Side-chain requirements for a nanobody against a MarR-family regulator

The target is a MarR-family transcriptional regulator from Desulfuromonadia, and the site poses a problem of mixed chemistry. Its helices and a short loop place methionine, leucine and alanine beside acidic and basic residues, so a binder must cover nonpolar surface while accommodating charges of both signs. All structures and outcomes described here are computed predictions, assessed at the interface, rather than measurements.

Target sequence: MREKEQIPEVIDNFRRMFQAVGMLARAIEKETELTGPQLWAVKLLAQGAPMRVSELARQMYLKPATVVGIVDRLEMKELVTRRRSSKDRRAVDLELTALGKDLAGRSPEVAQVMLVEGLAALSDEEFRAAAEGLRQVVRILGADKIVPQPLHR

Starting nanobody: QVQLVESGGGSVQAGGSLRLSCAASGTTFLIQSMGWFRQAPGKEREGVAALKTFGGKTYYADSVKGRFTVSLDNAKNTVYLQMNSLKPEDTALYYCAAGLGRNLRYLMSGRANYWGQGTQVTVSA

This is the structural model for those sequences.
């Protein structure tokens, strides 16, 4: 067993993680009037548009039907448009509007994006340590069978 | 709910050095980028240097590259601008800025979420 005083610190760091996700979600809503998933879709489109709904759904780890609802809301807010593909007229490409691009650039960061960028910036040793630690916690909680969903508010 | 307070400005002879500090308070964990701007009399405010609060990425304007260094002390929630080899052209009011996003080019275009009051730097010939 590692030193016993280290367990409380580990537990506190879990508390910080959950609190930070909640605080970020509130900041997103306050600054943008979007939910976390809605803002995440905008930021993904800023990087990868034009994009099909199916590809956006794949990147968000959500079913296409769920993402259609997100896109509908974003289109109502004039942040996203649907356009027929010039190469395949049965296909619909998603694009950001000028308003959507501006929002993507000035909005608070989505927690999942922060984690992806932060993990990518770690050394190989730091990454392996973080990945192994998280894997063990998932096992301790019996959570390895949970189908993961995007981080929400 | 973030406040930024600059310090460290002053007068110095050309060739000298100064270190600016910007202490952040409030809900600082939300800050994903920080940077420094400057405004000389009669000129537009321009981005000088910036960094992401995690991951070590930095930006520098061409006019200061190699002379200025931006750094962050996370424990103190303080960003620094080390200014070396100062020139009279560096004379300006220097502002600290903070962004909620991680796009440094967007921050440096002047679209920061929070601004400090500024600290004066004067470089005499």
């Amino acid at each position: 067993m590692r030193e016993k005083e280290q367990i409380p610190e580990v537990i506190d760091n879990f508390r910080r993680m959950f609190q930070a996700v909640g605080m970020l979600a509130r900041a997103i809503e306050k600054e943008t009037e979007l939910t976390g998933p809605q803002l995440w879709a905008v930021k993904l489109l800023a990087q990868g548009a034009p994009m099909r709904v199916s590809e956006l759904a794949r990147q968000m780890y959500l079913k296409p039907a769920t993402v259609v609802g997100i896109v509908d809301r974003l289109e109502m807010k004039e942040l996203v448009t649907r356009r027929r593909s010039s190469k395949d007229r049965r296909a619909v490409d998603l694009e950001l509007t000028a308003l959507g691009k501006d929002l993507a650039g000035r909005s608070p960061e989505v927690a999942q994006v922060m984690l992806v960028e932060g993990l990518a910036a770690l050394s190989d040793e730091e990454f392996r340590a973080a990945a192994e630690g998280l894997r063990q916690v998932v096992r301790i909680l019996g959570a390895d069978k949970i189908v993961p969903q995007p981080l929400h508010r | 709910q973030v406040q930024l307070v600059e310090s460290g400005g002053g007068s110095v002879q050309a060739g000298g050095s100064l270190r600016l500090s910007c202490a952040a308070s409030g809900t600082t964990f939300l800050i994903q980028s920080m940077g420094w701007f400057r405004q000389a009399p009669g000129k537009e405010r321009e981005g000088v240097a910036a960094l992401k609060t995690f991951g070590g990425k930095t930006y520098y304007a061409d006019s200061v590259k190699g002379r200025f260094t931006v750094s962050l002390d996370n424990a103190k929630n303080t960003v620094y601008l080390q200014m070396n080899s100062l020139k009279p052209e560096d004379t300006a009011l220097y502002y600290c800025a903070a962004g909620l996003g991680r796009n440094l080019r967007y921050l440096m275009s002047g679209r920061a979420n929070y601004w400090g009051q500024g600290t004066q730097v004067t470089v005499s010939a």

Numbering runs sequentially along each chain, without an antibody scheme. Residues belong to the binder unless marked as the target's. Each design is compared with the reference, the best design so far, which is initially the starting nanobody.

1. Consider L30D in CDR1 with F54M and G55A in CDR2. Leu30 packs against target Leu24 and Ala27, Phe54 lies on target Gly118, and Gly55 makes no stable contact. Relative to the reference, predicted affinity is lowered, and the complex cannot be modelled with confidence. Placing a carboxylate on a nonpolar patch is a plausible cost, although the substitutions cannot be separated.

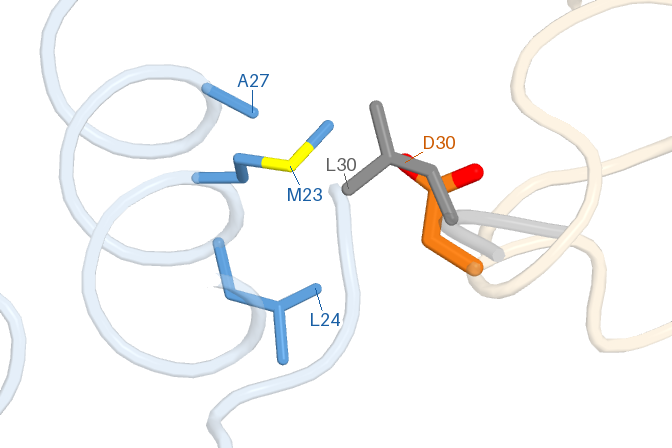
L30D beside target Met23, Leu24 and Ala27, with the old side chain in gray, the new one in orange and target residues in blue. Only one of the repeated predictions is pictured each time, with dashes for its possible hydrogen bonds; the text follows the consensus of the predictions, so the two can differ.

2. Gly101, in CDR3, only grazes target Ser107 and Glu109. Were the binder to take on G101L, the expected result would be a loss of binding. No reliable pose emerges, perhaps because the loop, with its present neighbouring side chains, cannot accommodate leucine.

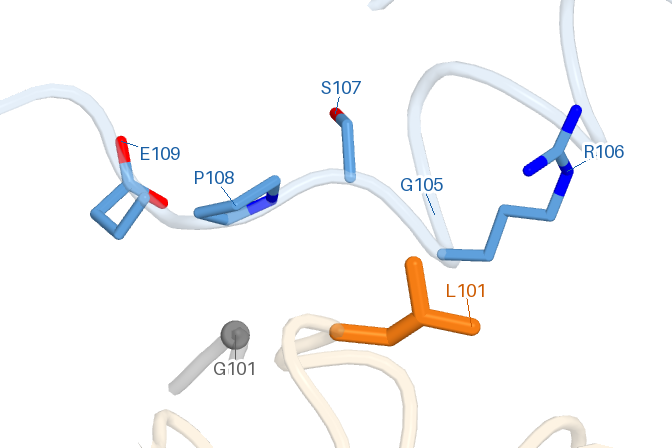
G101L and the target stretch from Gly105 to Glu109.

3. L30I and F54Y alter the residues resting on target Leu24, Ala27 and Gly118, while R111N replaces a CDR3 arginine that pairs with target Asp102 but lies near the like charge of target Arg106. With these substitutions, predicted binding weakens. The pose is uncertain, so altered packing cannot be distinguished from loss of the salt bridge as the cause.

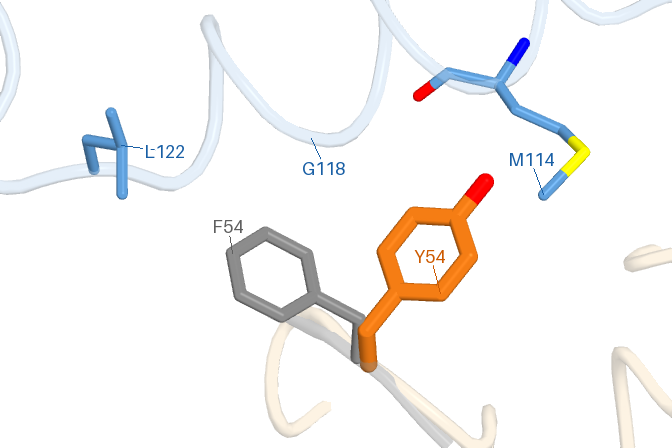
F54Y with target Met114, Gly118 and Leu122.

4. T27I replaces a CDR1 threonine that brushes target Met23. Its computed consequence for complex formation is essentially nil, and the reference stands. Ile27 finds no lasting contact, which suggests that this position is peripheral.

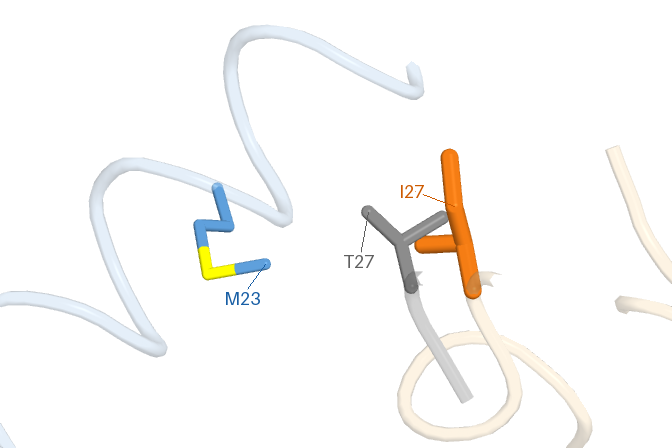
T27I and target Met23.

5. G55N adds an amide side chain where glycine has no consistent partner. The calculation flags a possible gain in affinity, and this design becomes the reference. Asn55 also lacks a stable contact, but Arg102 gains a backbone hydrogen bond with target Glu109 and Arg111 packs against target Asp102. Meanwhile Gln32 leaves target Met114 and Phe54 leaves target Gly118. The benefit appears indirect, perhaps arising from a change in how CDR2 sits.

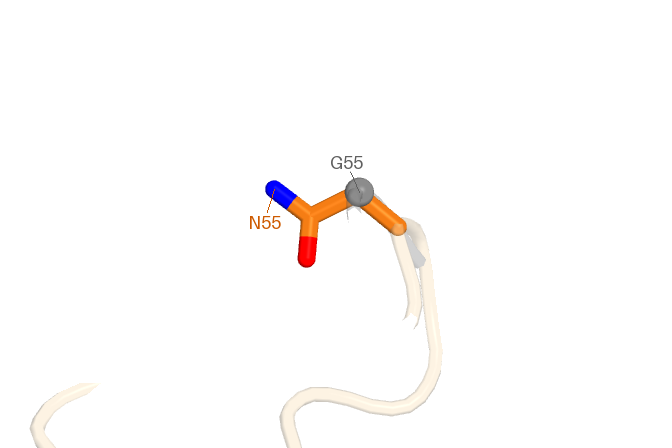
G55N, with the old binder laid onto the new pose and no target residue near enough to draw.

6. Consider Q32L, L100W and Y106K together. Gln32, in CDR1, touches target Glu109. In CDR3, Leu100 packs against target Glu31 and Pro108, while Tyr106 covers target Gly105 and hydrogen-bonds to the backbone of target Lys101. Predicted affinity falls sharply, and no dependable pose is found. The lost amide, the bulky indole or the new positive charge near target Arg106 could each contribute.

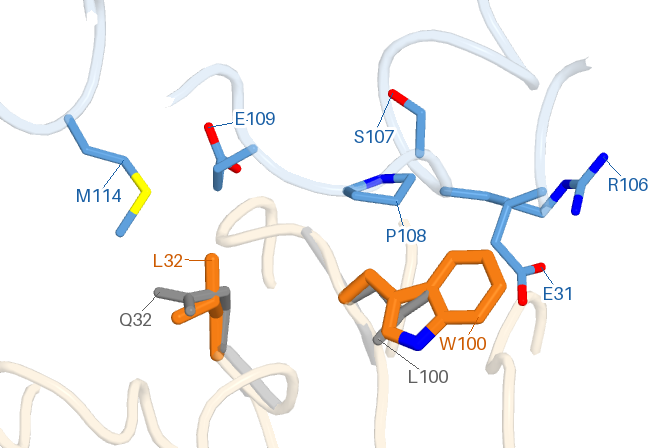
L100W and Q32L laid onto the earlier pose, with target Glu31, Pro108, Glu109 and Met114 among the residues drawn.

7. Arg102 packs against target Glu109, shares a backbone hydrogen bond with it, and forms a salt bridge with target Glu117. Were it shortened by R102S, the result would be a large improvement in predicted binding, and this design becomes the reference. Ser102 only skims target Ser107 and Glu109, but Lys52 of CDR2 takes over the salt bridge, and Gln32 reaches target Pro108 and hydrogen-bonds to the backbone of target Glu109. Phe54 now lies across target Glu109, Met114 and Glu117, with Asn55 hydrogen-bonded to the last. Some packing by Phe29, Leu100 and Arg111 is lost. The long arginine probably kept other residues from a better fit.

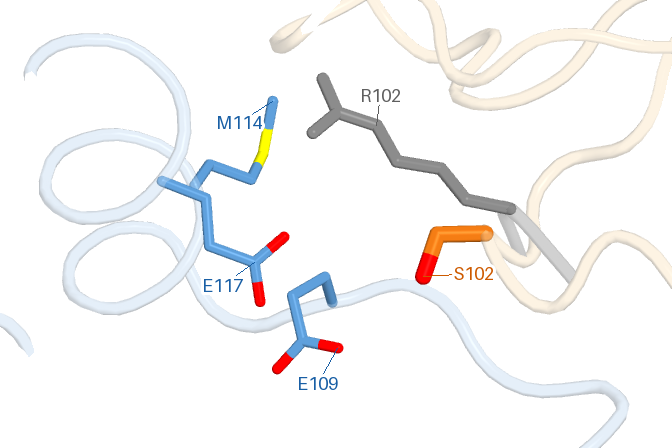
R102S with target Glu109, Met114 and Glu117.

8. F54I exchanges the ring covering target Glu109, Met114 and Glu117 for a branched aliphatic group. With it, modelled binding weakens greatly. Ile54 packs against target Gly118 instead, and both Lys52 and Asn55 lose their bonds to target Glu117, although Leu100 regains target Pro108. Hydrophobicity alone seems insufficient; the flat ring may also position its polar neighbours.

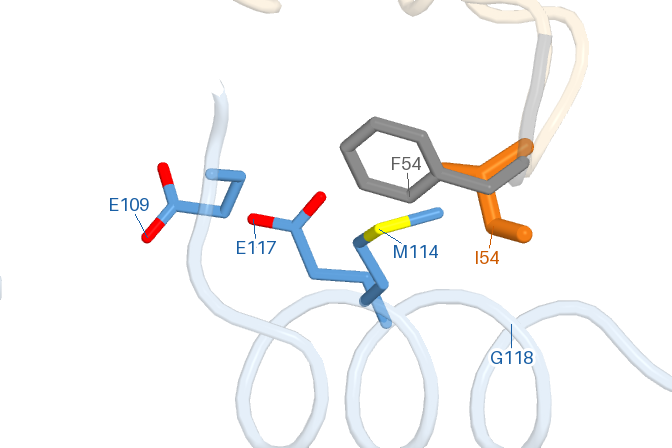
F54I with target Glu109, Met114, Glu117 and Gly118.

9. F54H puts a smaller, polar ring on the same surface. The predicted consequence is a loss of binding, milder than with isoleucine. His54 retains packing against target Met114 and Glu117 and hydrogen-bonds to the latter, but it loses target Glu109, and the Asn55 hydrogen bond disappears. A planar ring seems to preserve part of the fit, without matching the coverage of phenylalanine.

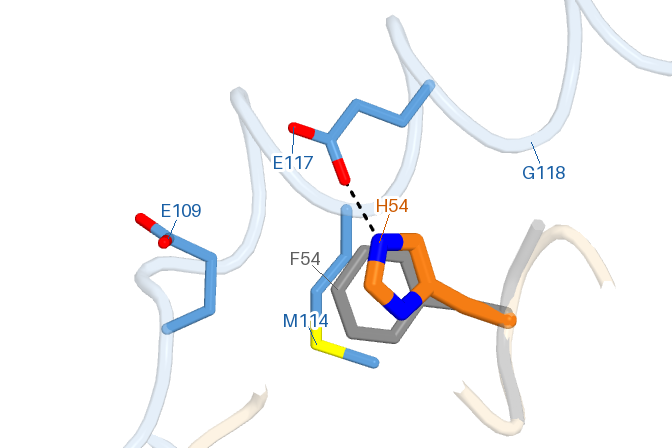
F54H with target Glu109, Met114, Glu117 and Gly118.

10. Q32R, L100Y and G101T replace the glutamine on target Pro108 and Glu109, the leucine on target Glu31, and the glycine skirting target Arg106 to Pro108. The model signals a possible loss of affinity. Arg32 forms a salt bridge with target Glu117, Tyr100 hydrogen-bonds to target Glu31, and Thr101 meets target Gly105. However, the Gln32 and Asn55 hydrogen bonds go, and Phe54 slides from target Glu109 and Met114 toward target Gly118. The new contacts apparently fail to repay those displaced.

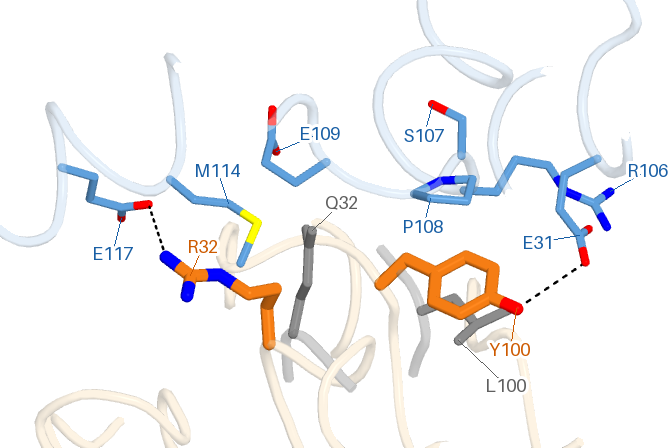
L100Y and Q32R, with target Glu31, Pro108, Glu109, Met114 and Glu117 among the residues drawn.

11. Consider Q32R with L100F and Y106R, which alters the same glutamine and leucine as well as the tyrosine lying on target Gly105 and Arg106. Computed affinity is much lowered, and the pose shifts. Phe100 spreads onto target Ser107 and Pro108, and binder Arg106 hydrogen-bonds to the backbone of target Gly105. Arg32 again pairs with target Glu117, while Lys52 loses that partner and Phe54 leaves target Glu109 and Met114. Arg32 may be competing with CDR2, although no design tests it alone.

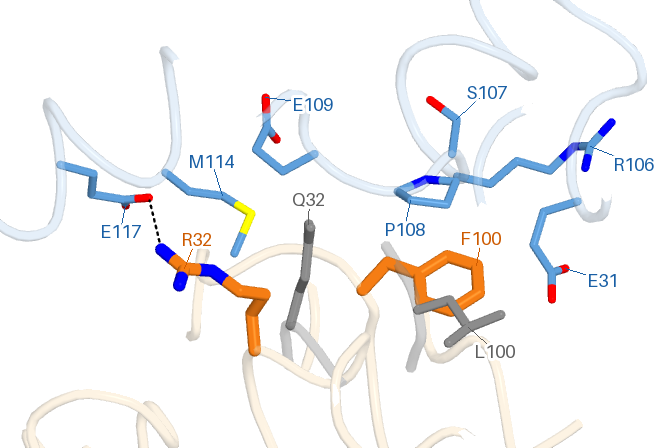
Q32R and L100F, with target Glu31, Pro108, Glu109, Met114 and Glu117 among the residues drawn.

12. Leu100 packs against target Glu31. Were the binder to take on L100F alone, predicted binding would be about unchanged, so the reference is retained. Phe100 makes the same contact, which suggests that this substitution is not by itself responsible for the preceding loss.

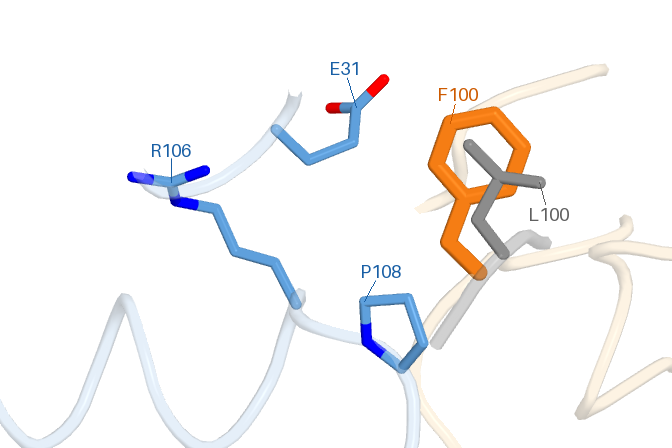
L100F with target Glu31, Arg106 and Pro108.

13. F54R, N55H and Y106H replace the ring spanning target Glu109, Met114 and Glu117, the amide bonded to target Glu117, and the tyrosine on target Gly105 and Arg106. With this combination, predicted binding weakens markedly. Arg54 retains only target Met114, His55 has no stable partner, and His106 sits on target Asp102 and Gly105. The Lys52 salt bridge and Gln32 hydrogen bond also vanish. Disruption around target Glu117 is a likely cause, though no single substitution can be blamed.

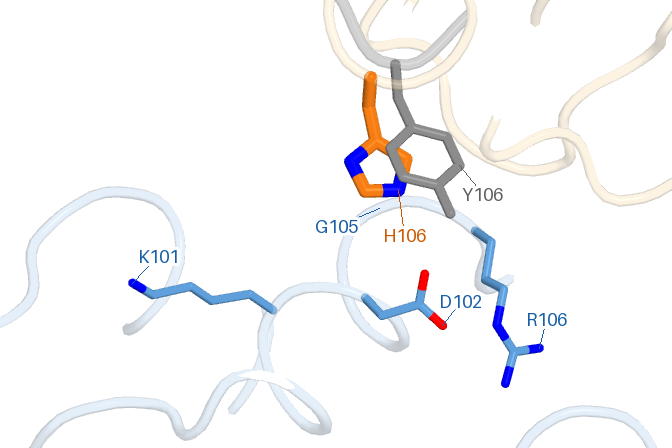
Y106H with target Lys101, Asp102, Gly105 and Arg106.

14. L100T, G101L and R111Y alter the leucine on target Glu31, the glycine grazing target Arg106 to Pro108, and the arginine paired with target Asp102. The computed consequence is a gain in binding, and this design becomes the reference. Thr100 makes only glancing contact with target Glu31 and Pro108, while Leu101 and Tyr111 both pack against target Arg106. Covering that arginine while removing a nearby positive charge may outweigh the lost salt bridge, though the credit is shared. G101L was unfavorable in design 2, so its effect seems to depend on context, possibly on the smaller residues now at positions 100 and 102.

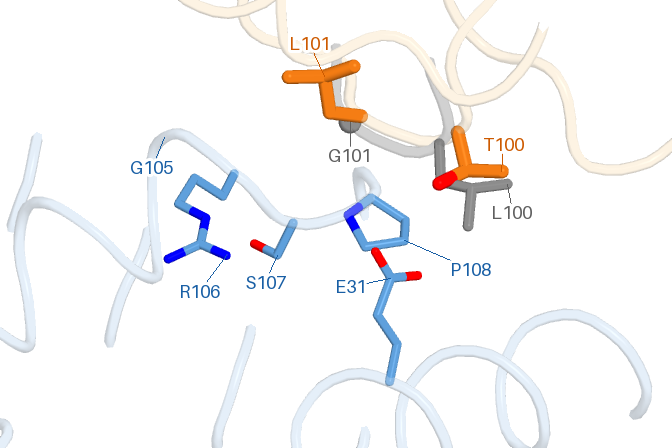
G101L and L100T with target Glu31 and the target stretch from Gly105 to Pro108.

15. F54M puts a flexible thioether in place of the ring on target Glu109, Met114 and Glu117. The prediction flags a large loss of affinity. Met54 keeps only target Met114, Gln32 loses that residue, and Lys52 and Asn55 both release target Glu117. As with isoleucine, a nonpolar chain appears unable to stand in for the ring.

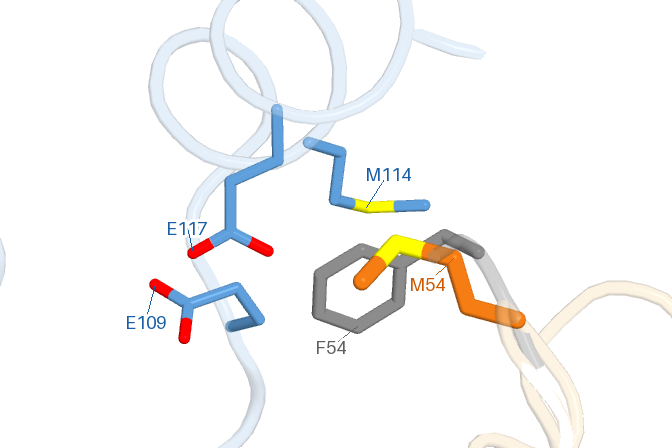
F54M with target Glu109, Met114 and Glu117.

The best design overall is design 14, which carries G55N, L100T, G101L, R102S and R111Y. It is predicted to bind far better than the starting nanobody, and its interface is modelled with confidence.

Final sequence: QVQLVESGGGSVQAGGSLRLSCAASGTTFLIQSMGWFRQAPGKEREGVAALKTFNGKTYYADSVKGRFTVSLDNAKNTVYLQMNSLKPEDTALYYCAAGTLSNLRYLMSGYANYWGQGTQVTVSA

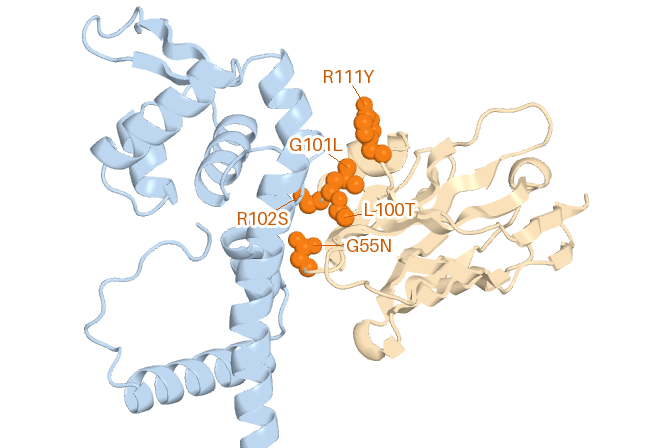
The final complex, with the target in pale blue, the binder in pale orange and side chains that differ from the start as orange spheres.

The predictions favor phenylalanine at position 54, spanning target Glu109, Met114 and Glu117, with Lys52 and Asn55 supplying a salt bridge and a hydrogen bond to target Glu117. They also favor a small residue at 102, where serine ultimately hydrogen-bonds to target Glu109, and the neutral amide of Gln32 against the backbone of that glutamate. Nonpolar Phe29 and Leu30 cover target Ala20, Met23, Leu24 and Ala27, while Leu101, Tyr106 and Tyr111 surround target Arg106 with uncharged side chains. These last preferences, like that for Gln32, rest on contacts and combined substitutions rather than isolated gains. Positions 27 and 100 tolerate some variation. The computed results argue against aliphatic residues or histidine at 54 and arginine at 102, and more tentatively against charge at 30, 32 or 106. On this target, an added salt bridge is not expected to help if it displaces the CDR2 contacts around target Glu117.